# A nanobody against a MoaD/ThiS family protein

The target was a MoaD/ThiS family protein from Thermodesulfobacteriota.

Target sequence: MNVQIMCREHQFPPGTKFRAVVELIRQRLAEEPMIKAIKAKTGQDHIVFVLNGRIIREPAYDQTELQEGDDIRWVHPYFGG

Starting nanobody, numbered sequentially along the chain: QVQLQESGGGLVQPGGSLRLSCIASGRTDSISIMGWFRQVPGKERTFVSGILWIGGTTYYVNSVKGRFTISRDRAKNTVYLQMNSLKPEDTAVYYCAALLRDAMYSYWGQGTQVTVSS

Folding the sequences together gives this model.
């Protein structure tokens, strides 16, 4: 099935849980120098995941199945006022 | 897509000061974090300082704490690095970096040379 991650299409097997996206994105961002630096200072990357316009957090990562056409985004810490 | 232009590098004696500036243009309304990295020949770029664009929280590598100050002017899309009490080990090319909320990688300037020598 196809989902959108930051406006780019990705394919996953049917039955895939949202955690697979969290792991993919965190793995990709772990090499980003700015994220590494913040993680080194705070102990966490503080990335917040958004599914179809709504914040998704633990434990929902393992309880939420990906659906065709899901729109998945992430936001970096402290991006709001 | 954001473009970054650094300025303010130069040659200075130990104990001296320099102020770096970096002006951002393009999709500046999406900037989440800006900061400074530095690189000596043959080594990877290393973090110096960063600032959260909206909230203003600052971060520093331990070796520059108390000597360097990062700040930003959001109206001018500019980040600054005030470097005081400069040491020879601060000699490097300093790169401005910006991470946008919707990007998987940082945008980089072309770098400005800082040389601290007697």
């Amino acid at each position: 099935m196809n989902v959108q991650i930051m406006c780019r299409e990705h394919q996953f097997p049917p039955g895939t849980k949202f955690r697979a996206v969290v792991e993919l994105i965190r793995q990709r961002l772990a090499e980003e120098p700015m994220i590494k630096a913040i993680k080194a200072k705070t102990g966490q990357d503080h990335i917040v995941f958004v599914l179809n316009g709504r914040i998704i957090r633990e434990p929902a990562y393992d309880q939420t199945e990906l659906q065709e056409g899901d729109d998945i985004r992430w936001v970096h810490p402290y991006f709001g006022g | 897509q954001v473009q970054l232009q650094e300025s303010g590098g130069g040659l200075v004696q130990p104990g001296g000061s320099l102020r770096l500036s970096c002006i951002a243009s393009g999709r500046t309304d999406s900037i989440s974090i800006m900061g400074w990295f530095r690189q000596v020949p043959g080594k990877e770029r290393t973090f110096v300082s960063g600032i959260l664009w909206i909230g203003g929280t600052t971060y520093y590598v331990n070796s520059v704490k108390g000597r360097f100050t990062i700040s930003r002017d959001r109206a001018k899309n500019t980040v600054y690095l005030q470097m005081n009490s400069l040491k020879p080990e601060d000699t490097a090319v300093y790169y401005c970096a910006a991470l946008l909320r919707d990007a998987m990688y940082s945008y980089w300037g072309q770098g400005t040379q800082v040389t601290v020598s007697s």

All structures and effects on binding described here were computed, and none was measured by experiment.

## Step 1: A97H

The change A97H lay in the binder's CDR3. The starting design had no reliable pose, so no contacts could be assigned to Ala97. The change left a stronger predicted binder, which became the incumbent, the best design so far. His97 hydrogen-bonded to the target's Glu32 and packed against its Met34. A ring offering both polar atoms and a packing surface probably helped define the pose.

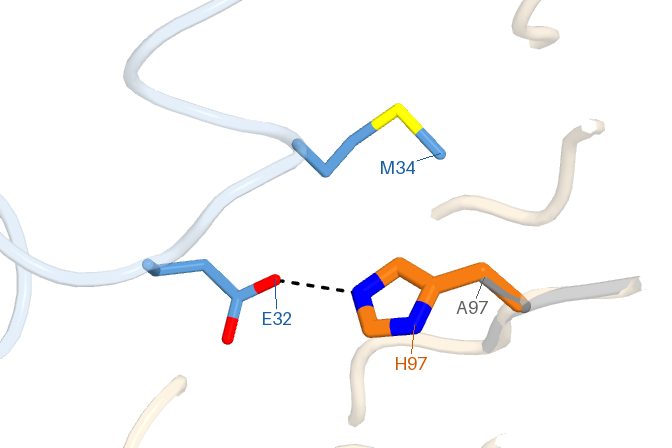
A97H beside the target's Glu32 and Met34, with the old binder laid onto the new pose, the old side chain gray, the new one orange and target residues blue. Here and below, any dashes link polar atoms that lie close in one sampled model; a bond that most other predictions lack is treated as absent in the text.

## Step 2: A103R

A103R replaced a CDR3 alanine that rested against the target's Leu29 and Trp74. In simulations of the complex, the variant was predicted to bind far less favorably than the incumbent and was dropped. No dependable pose remained, suggesting that this hydrophobic spot could not accommodate a long, charged side chain.

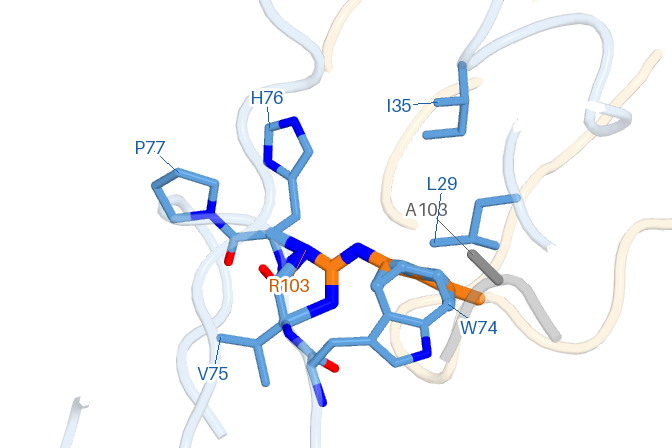
A103R with the target's Leu29, Ile35 and Trp74 through Pro77.

## Step 3: S32D and M104P

In CDR1, Ser32 had packed against the target's Phe79 and hydrogen-bonded to its backbone. In CDR3, Met104 had touched the target's Ile25 and Arg28. With S32D and M104P, the modelled binder appeared to bind more tightly, and both changes were kept.

The pose shifted. Asp32 packed against and hydrogen-bonded to the target's His76, while Pro104 made no lasting contact. The binder's Ile33 moved from Phe79 to His76, its Asn62 bonded to Lys41 and its Arg101 reached Trp74, although its His97 lost the bond to Glu32 and its Asp102 left Met6. The new polar contacts may have helped, as may a loop stiffened by proline, but the two changes could not be separated.

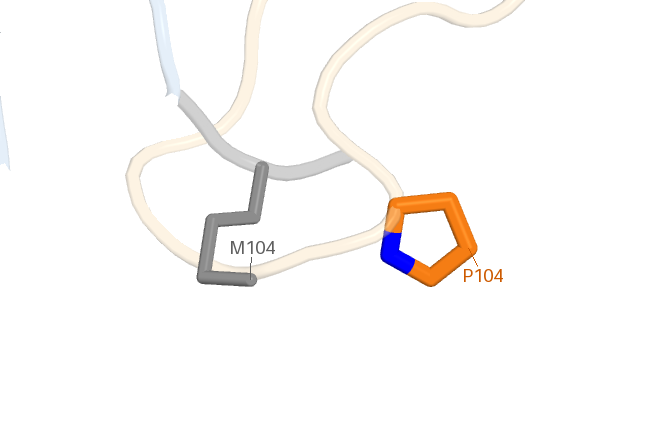
M104P, with the old binder laid onto the new pose and no target residue close enough to be drawn.

## Step 4: L52S, Y59L and Y105G

This step combined L52S and Y59L in CDR2 with Y105G in CDR3. Leu52 had touched the target's His76, Tyr59 its Ile38 and Thr42, and Tyr105 its Arg28, Leu29 and Glu32. The variant was expected to bind more avidly than the incumbent and replaced it.

Ser52 hydrogen-bonded to the backbone of the target's Pro77 and packed against Phe79. Leu59 touched Ile38, Lys41, Thr42 and Phe79, while Gly105 made only a backbone hydrogen bond to Glu32. The binder's Asp32 added contacts with Val75 and the His76 backbone, and its Ile33 regained Phe79. Smaller CDR2 side chains may have let the target's loop settle closer, though no single change could be credited.

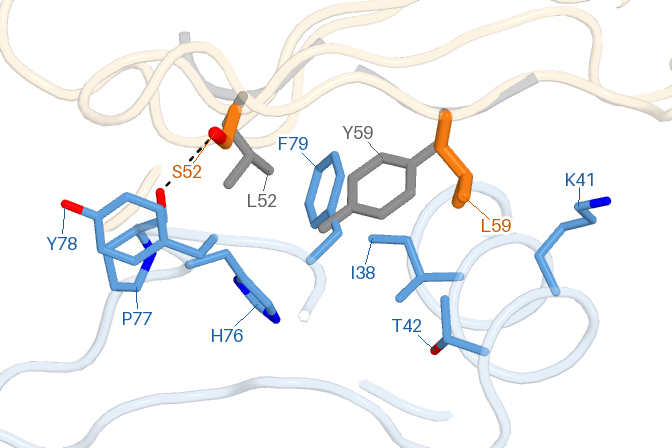
Y59L and L52S with the target's Ile38, Lys41, Thr42 and His76 through Phe79.

## Step 5: G105Y

G105Y restored tyrosine where the binder's Gly105 had offered just its backbone to the target's Glu32. Predicted binding improved, and the variant became the incumbent. Tyr105 packed against the target's Arg28, Leu29, Glu32 and Trp74. The binder's Asp102 gained a salt bridge to Arg8, while its Ser106 lost a backbone bond to Glu32. The ring probably filled space that glycine left empty, implying that the previous gain had come from the CDR2 pair.

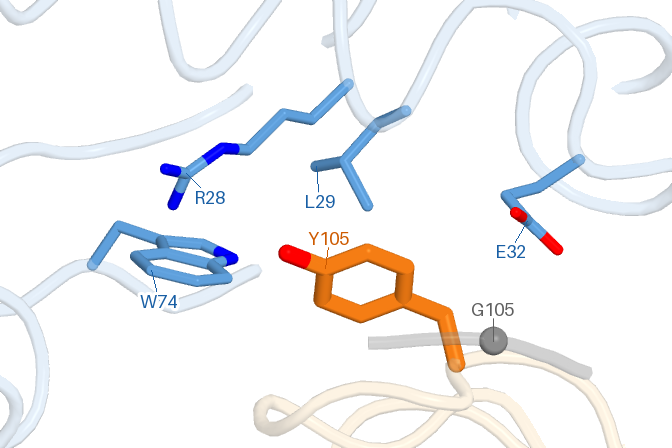
G105Y with the target's Arg28, Leu29, Glu32 and Trp74.

## Step 6: S106D

S106D replaced a CDR3 serine that hydrogen-bonded to the target's Glu32. It left a far weaker predicted binder and was discarded. The variant had no reliable pose. Exchanging a hydroxyl donor for a carboxylate probably both removed the bond and set two negative charges against each other.

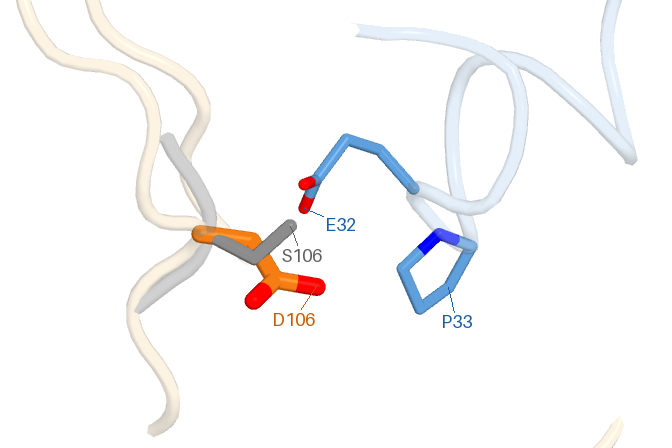
S106D near the target's Glu32 and Pro33, with the variant laid onto the earlier design's pose.

## Step 7: D32P

D32P removed the CDR1 aspartate that packed against the target's Val75 and His76 and hydrogen-bonded to both the side chain and backbone of His76. In simulations, the variant was predicted to bind less favorably, and the incumbent stood. Pro32 touched only the target's Trp74, and the binder's Arg101 lost Val75. Proline has neither a polar side chain nor a backbone NH, so the missing hydrogen bonds were the likely cost.

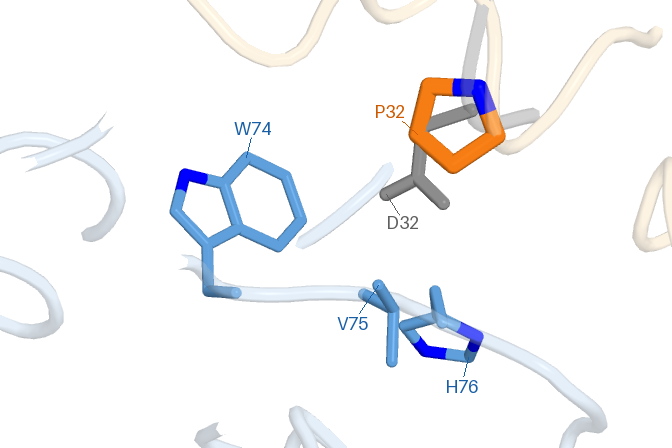
D32P with the target's Trp74, Val75 and His76.

## Step 8: D32Y, W53L and G55S

D32Y altered the binder's link to His76, alongside W53L and G55S in CDR2. Trp53 had no persistent target contact, whereas Gly55 formed a backbone-to-backbone hydrogen bond with the target's Pro77. With these changes, the modelled binder appeared to bind far less tightly, and none was kept.

Tyr32 packed against Trp74 and His76 without hydrogen bonds. Leu53 made no steady contact either, and Ser55 bonded to the Pro77 backbone in place of glycine's main-chain link. The binder's Thr57 traded its bond to the Phe79 backbone for packing, and its Arg101 lost Trp74 and Val75. Disrupted hydrogen bonding along the target's loop was a plausible cause, though the blame could not be apportioned.

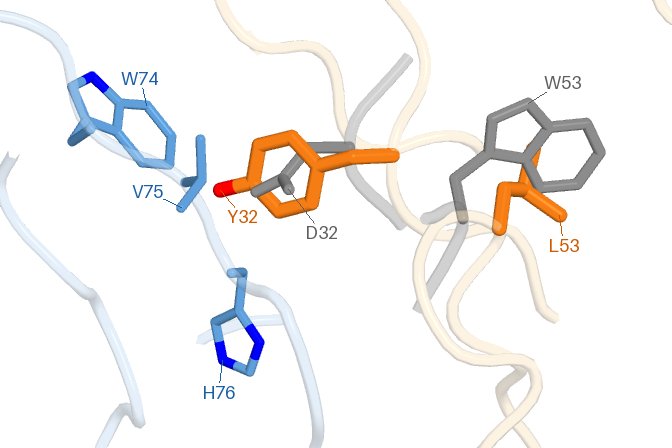
D32Y and W53L with the target's Trp74, Val75 and His76.

## Step 9: D32Q, I51L and T57N

D32Q was paired with I51L and T57N in CDR2. Asp32 had held the target's His76, Ile51 had only grazed Phe79, and Thr57 had packed against Tyr78 and bonded to the Phe79 backbone. The variant was expected to bind less avidly than the incumbent and was set aside.

Gln32 touched Trp74 and kept the bond to the His76 backbone, but not to its ring. Leu51 still grazed Phe79, and Asn57 retained only the Tyr78 contact. The binder's Ser52, Ile54 and Arg101 found new contacts along Trp74 to His76, but Arg101 left Val75 and the salt bridge to Arg8 disappeared. The bonds lost at binder positions 32 and 57 may have outweighed the gains.

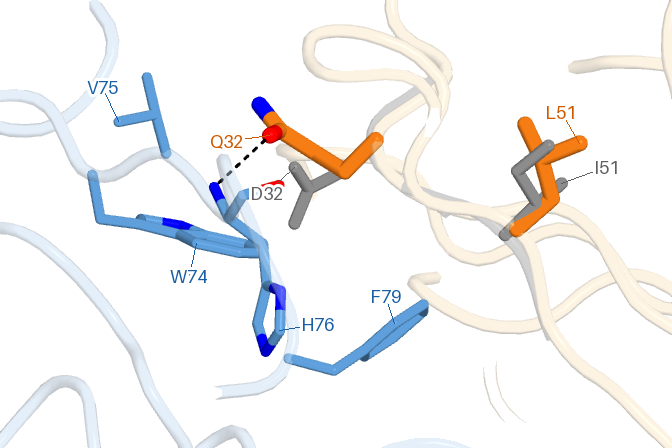
D32Q and I51L with the target's Trp74, Val75, His76 and Phe79.

## Step 10: D102Y

D102Y replaced the CDR3 aspartate that packed against the target's Arg8 and formed a salt bridge with it. Predicted binding was essentially unaffected, and the incumbent stayed. Tyr102 lay against Arg8 and Met6. Either the added packing offset the lost ion pair, or that pair had contributed little.

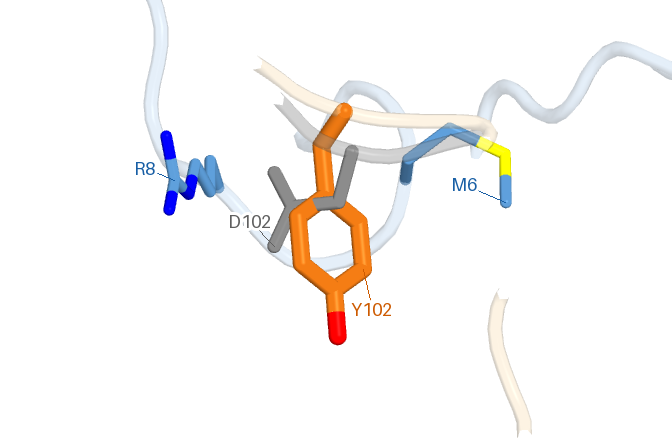
D102Y with the target's Met6 and Arg8.

## Step 11: L59Y

L59Y returned tyrosine to the CDR2 site where leucine touched the target's Ile38, Lys41, Thr42 and Phe79. It left a weaker predicted binder and was not retained. Tyr59 lost Ile38, and the binder's Lys65 came near the like-charged Lys41 of the target. Compact, aliphatic leucine apparently fitted better, supporting a role for Y59L in step 4.

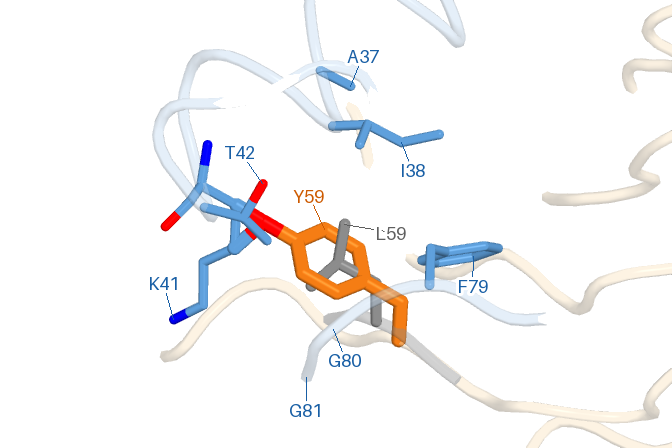
L59Y with the target's Ala37, Ile38, Lys41, Thr42 and Phe79 through Gly81.

## Step 12: D32Y, G55S and L59Y

D32Y, G55S and L59Y together altered the binder's contacts with the target's His76, its Pro77 backbone and the patch around Ile38. In simulations, the variant was predicted to bind far less favorably than the incumbent, which remained.

The pose shifted. Tyr32 packed against Trp74, His76 and Phe79 and bonded to the backbone of His76 but not its ring. Ser55 bonded to the Phe79 backbone, and Tyr59 lost Lys41, which the binder's Tyr60 backbone picked up. The binder's Ile33, Ser52 and Thr57 lost contacts with His76, Pro77 and Tyr78, respectively. D32Y and G55S had also featured in the large predicted loss of step 8, casting suspicion on the pair without isolating either.

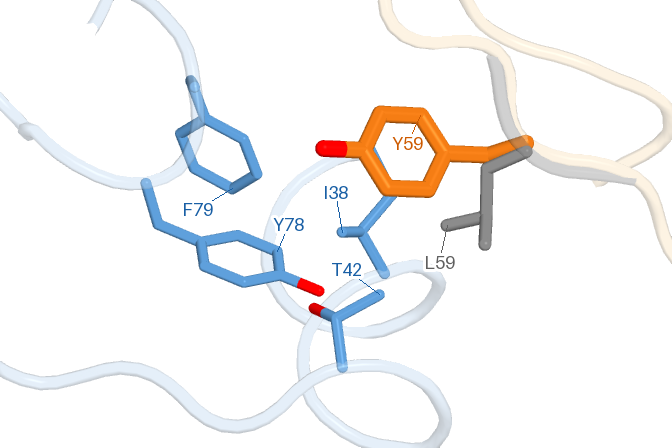
L59Y with the target's Ile38, Thr42, Tyr78 and Phe79, the old binder laid onto the new pose.

## Step 13: L99I

L99I changed a CDR3 leucine that packed against the target's Glu32 and Ile35. With it, the modelled binder appeared to bind less tightly, so leucine stayed. Ile99 touched Met34 and Ile35, and both it and the binder's Tyr105 lost Glu32. Since the two residues are isomers, shape probably mattered, with branching nearer the backbone disturbing the local packing.

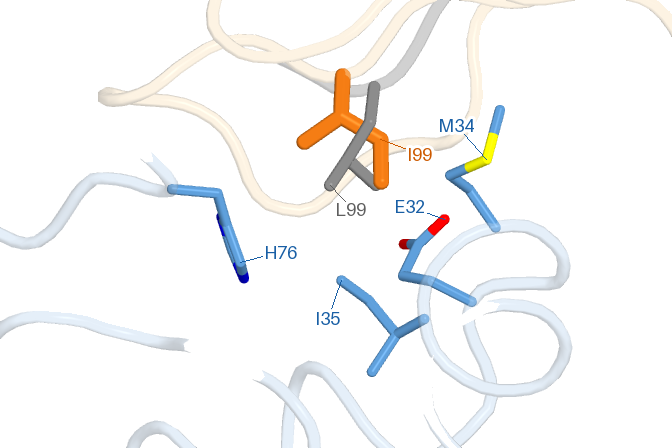
L99I with the target's Glu32, Met34, Ile35 and His76.

## Step 14: G55I, L99H and R101Y

G55I in CDR2 accompanied L99H and R101Y in CDR3. Gly55 had bonded to the target's Pro77, Leu99 had touched Glu32 and Ile35, and Arg101 had packed against Met6, Trp74 and Val75. The variant was expected to bind less avidly than the incumbent and was dropped.

His99 and Tyr101 kept their predecessors' partners, with His99 adding Met34. Ile55 merely packed against Pro77, and the binder's Thr57 lost its bond to the Phe79 backbone. Glycine's backbone freedom may have supported both bonds, although a polar histidine beside Ile35 could also have contributed.

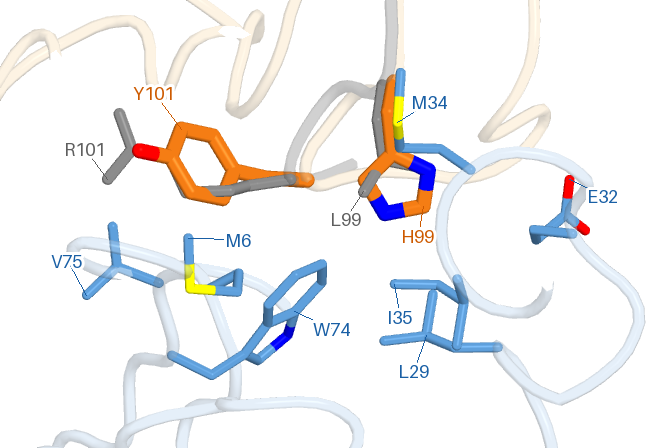
L99H and R101Y with the target's Met6, Leu29, Glu32, Met34, Ile35, Trp74 and Val75.

## Step 15: R101S

R101S shortened the CDR3 side chain that lay against the target's Met6, Trp74 and Val75. Predicted binding was about the same, and the incumbent was retained. Ser101 touched only Trp74, suggesting that arginine's charge and longer reach added little.

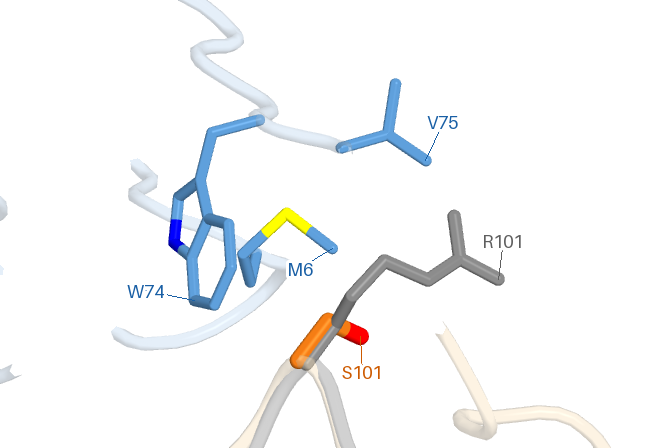
R101S with the target's Met6, Trp74 and Val75.

## Step 16: I51L

I51L alone altered the CDR2 residue that brushed the target's Phe79. It left a roughly equal predicted binder and was not carried forward. Leu51 remained peripheral, and a new bond from the binder's Ser52 to the His76 backbone brought no evident benefit. The loss in step 9 therefore probably arose from D32Q, T57N or both.

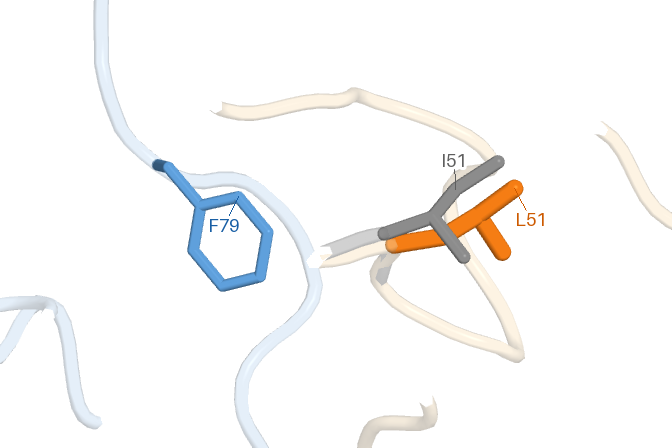
I51L with the target's Phe79.

## Step 17: H97D

H97D replaced the CDR3 histidine that packed against the target's Met34. In simulations, the variant was predicted to bind far less favorably than the incumbent and was discarded. As with the original alanine, no reliable pose emerged. Aspartate probably covered the methionine poorly and brought negative charge near the target's Glu32.

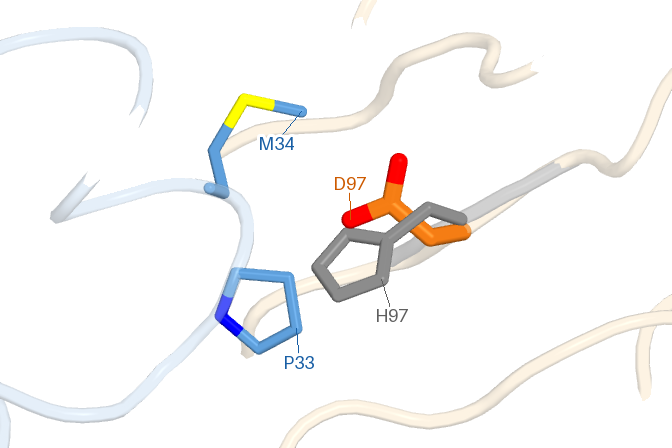
H97D near the target's Pro33 and Met34, with the variant laid onto the earlier design's pose.

## Step 18: R101I

R101I put a branched hydrophobe where the binder's arginine met the target's Met6, Trp74 and Val75. With it, the modelled binder appeared to bind about as tightly, and the incumbent stayed. Ile101 touched Met6 and Trp74. Like serine, it gave up Val75 at no evident cost, pointing to a tolerant position.

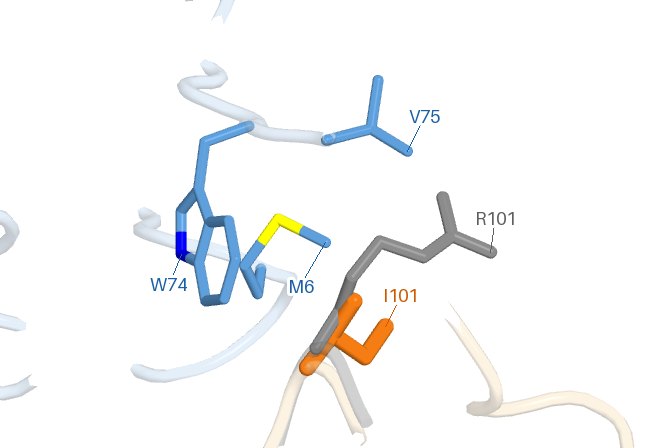
R101I with the target's Met6, Trp74 and Val75.

## What the target wanted from a binder

The best design was that of step 5, carrying S32D, L52S, Y59L, A97H and M104P. It had a confidently modelled interface and was predicted to bind far better than the starting nanobody.

Final sequence: QVQLQESGGGLVQPGGSLRLSCIASGRTDSIDIMGWFRQVPGKERTFVSGISWIGGTTLYVNSVKGRFTISRDRAKNTVYLQMNSLKPEDTAVYYCHALLRDAPYSYWGQGTQVTVSS

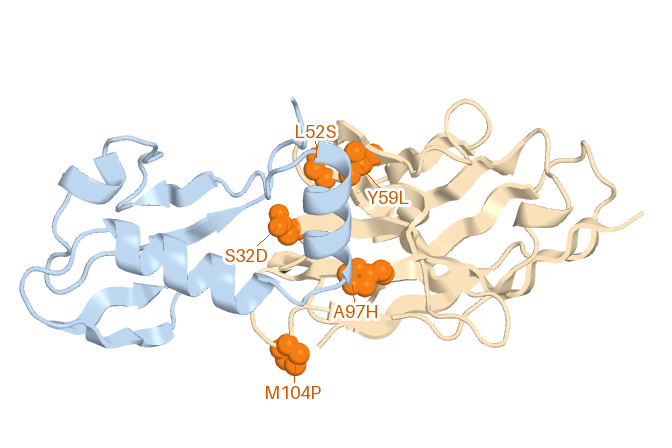
The final complex, with the target pale blue, the binder pale orange and side chains that differed from the start shown as orange spheres.

Along the target's loop from His76 to Phe79, the predictions favored compact hydrogen-bonding residues: the binder's Asp32 at His76, Ser52 and Gly55 at the Pro77 backbone, and Thr57 at the Phe79 backbone. The evidence for these came mostly from combined changes. Nearby, the binder's position 59 preferred leucine to tyrosine.

Against the target's helical face, the predictions favored well-fitted packing by the binder's His97 on Met34, Leu99 on Glu32 and Ile35, and Tyr105 across Arg28, Leu29, Glu32 and the adjoining Trp74, with Ser106 donating a hydrogen bond to Glu32. The framework residues Phe37, Phe47 and Trp108 covered the target's Pro33, Met34 and Ala37 but were never varied. Binder positions 51, 101 and 102 tolerated the single changes tried.

The predictions disfavored acidic residues at binder positions 97 and 106, near the target's Glu32, and arginine in place of the small Ala103. Every variant that gave up the binder's Asp32 or Gly55 was also predicted to bind more weakly.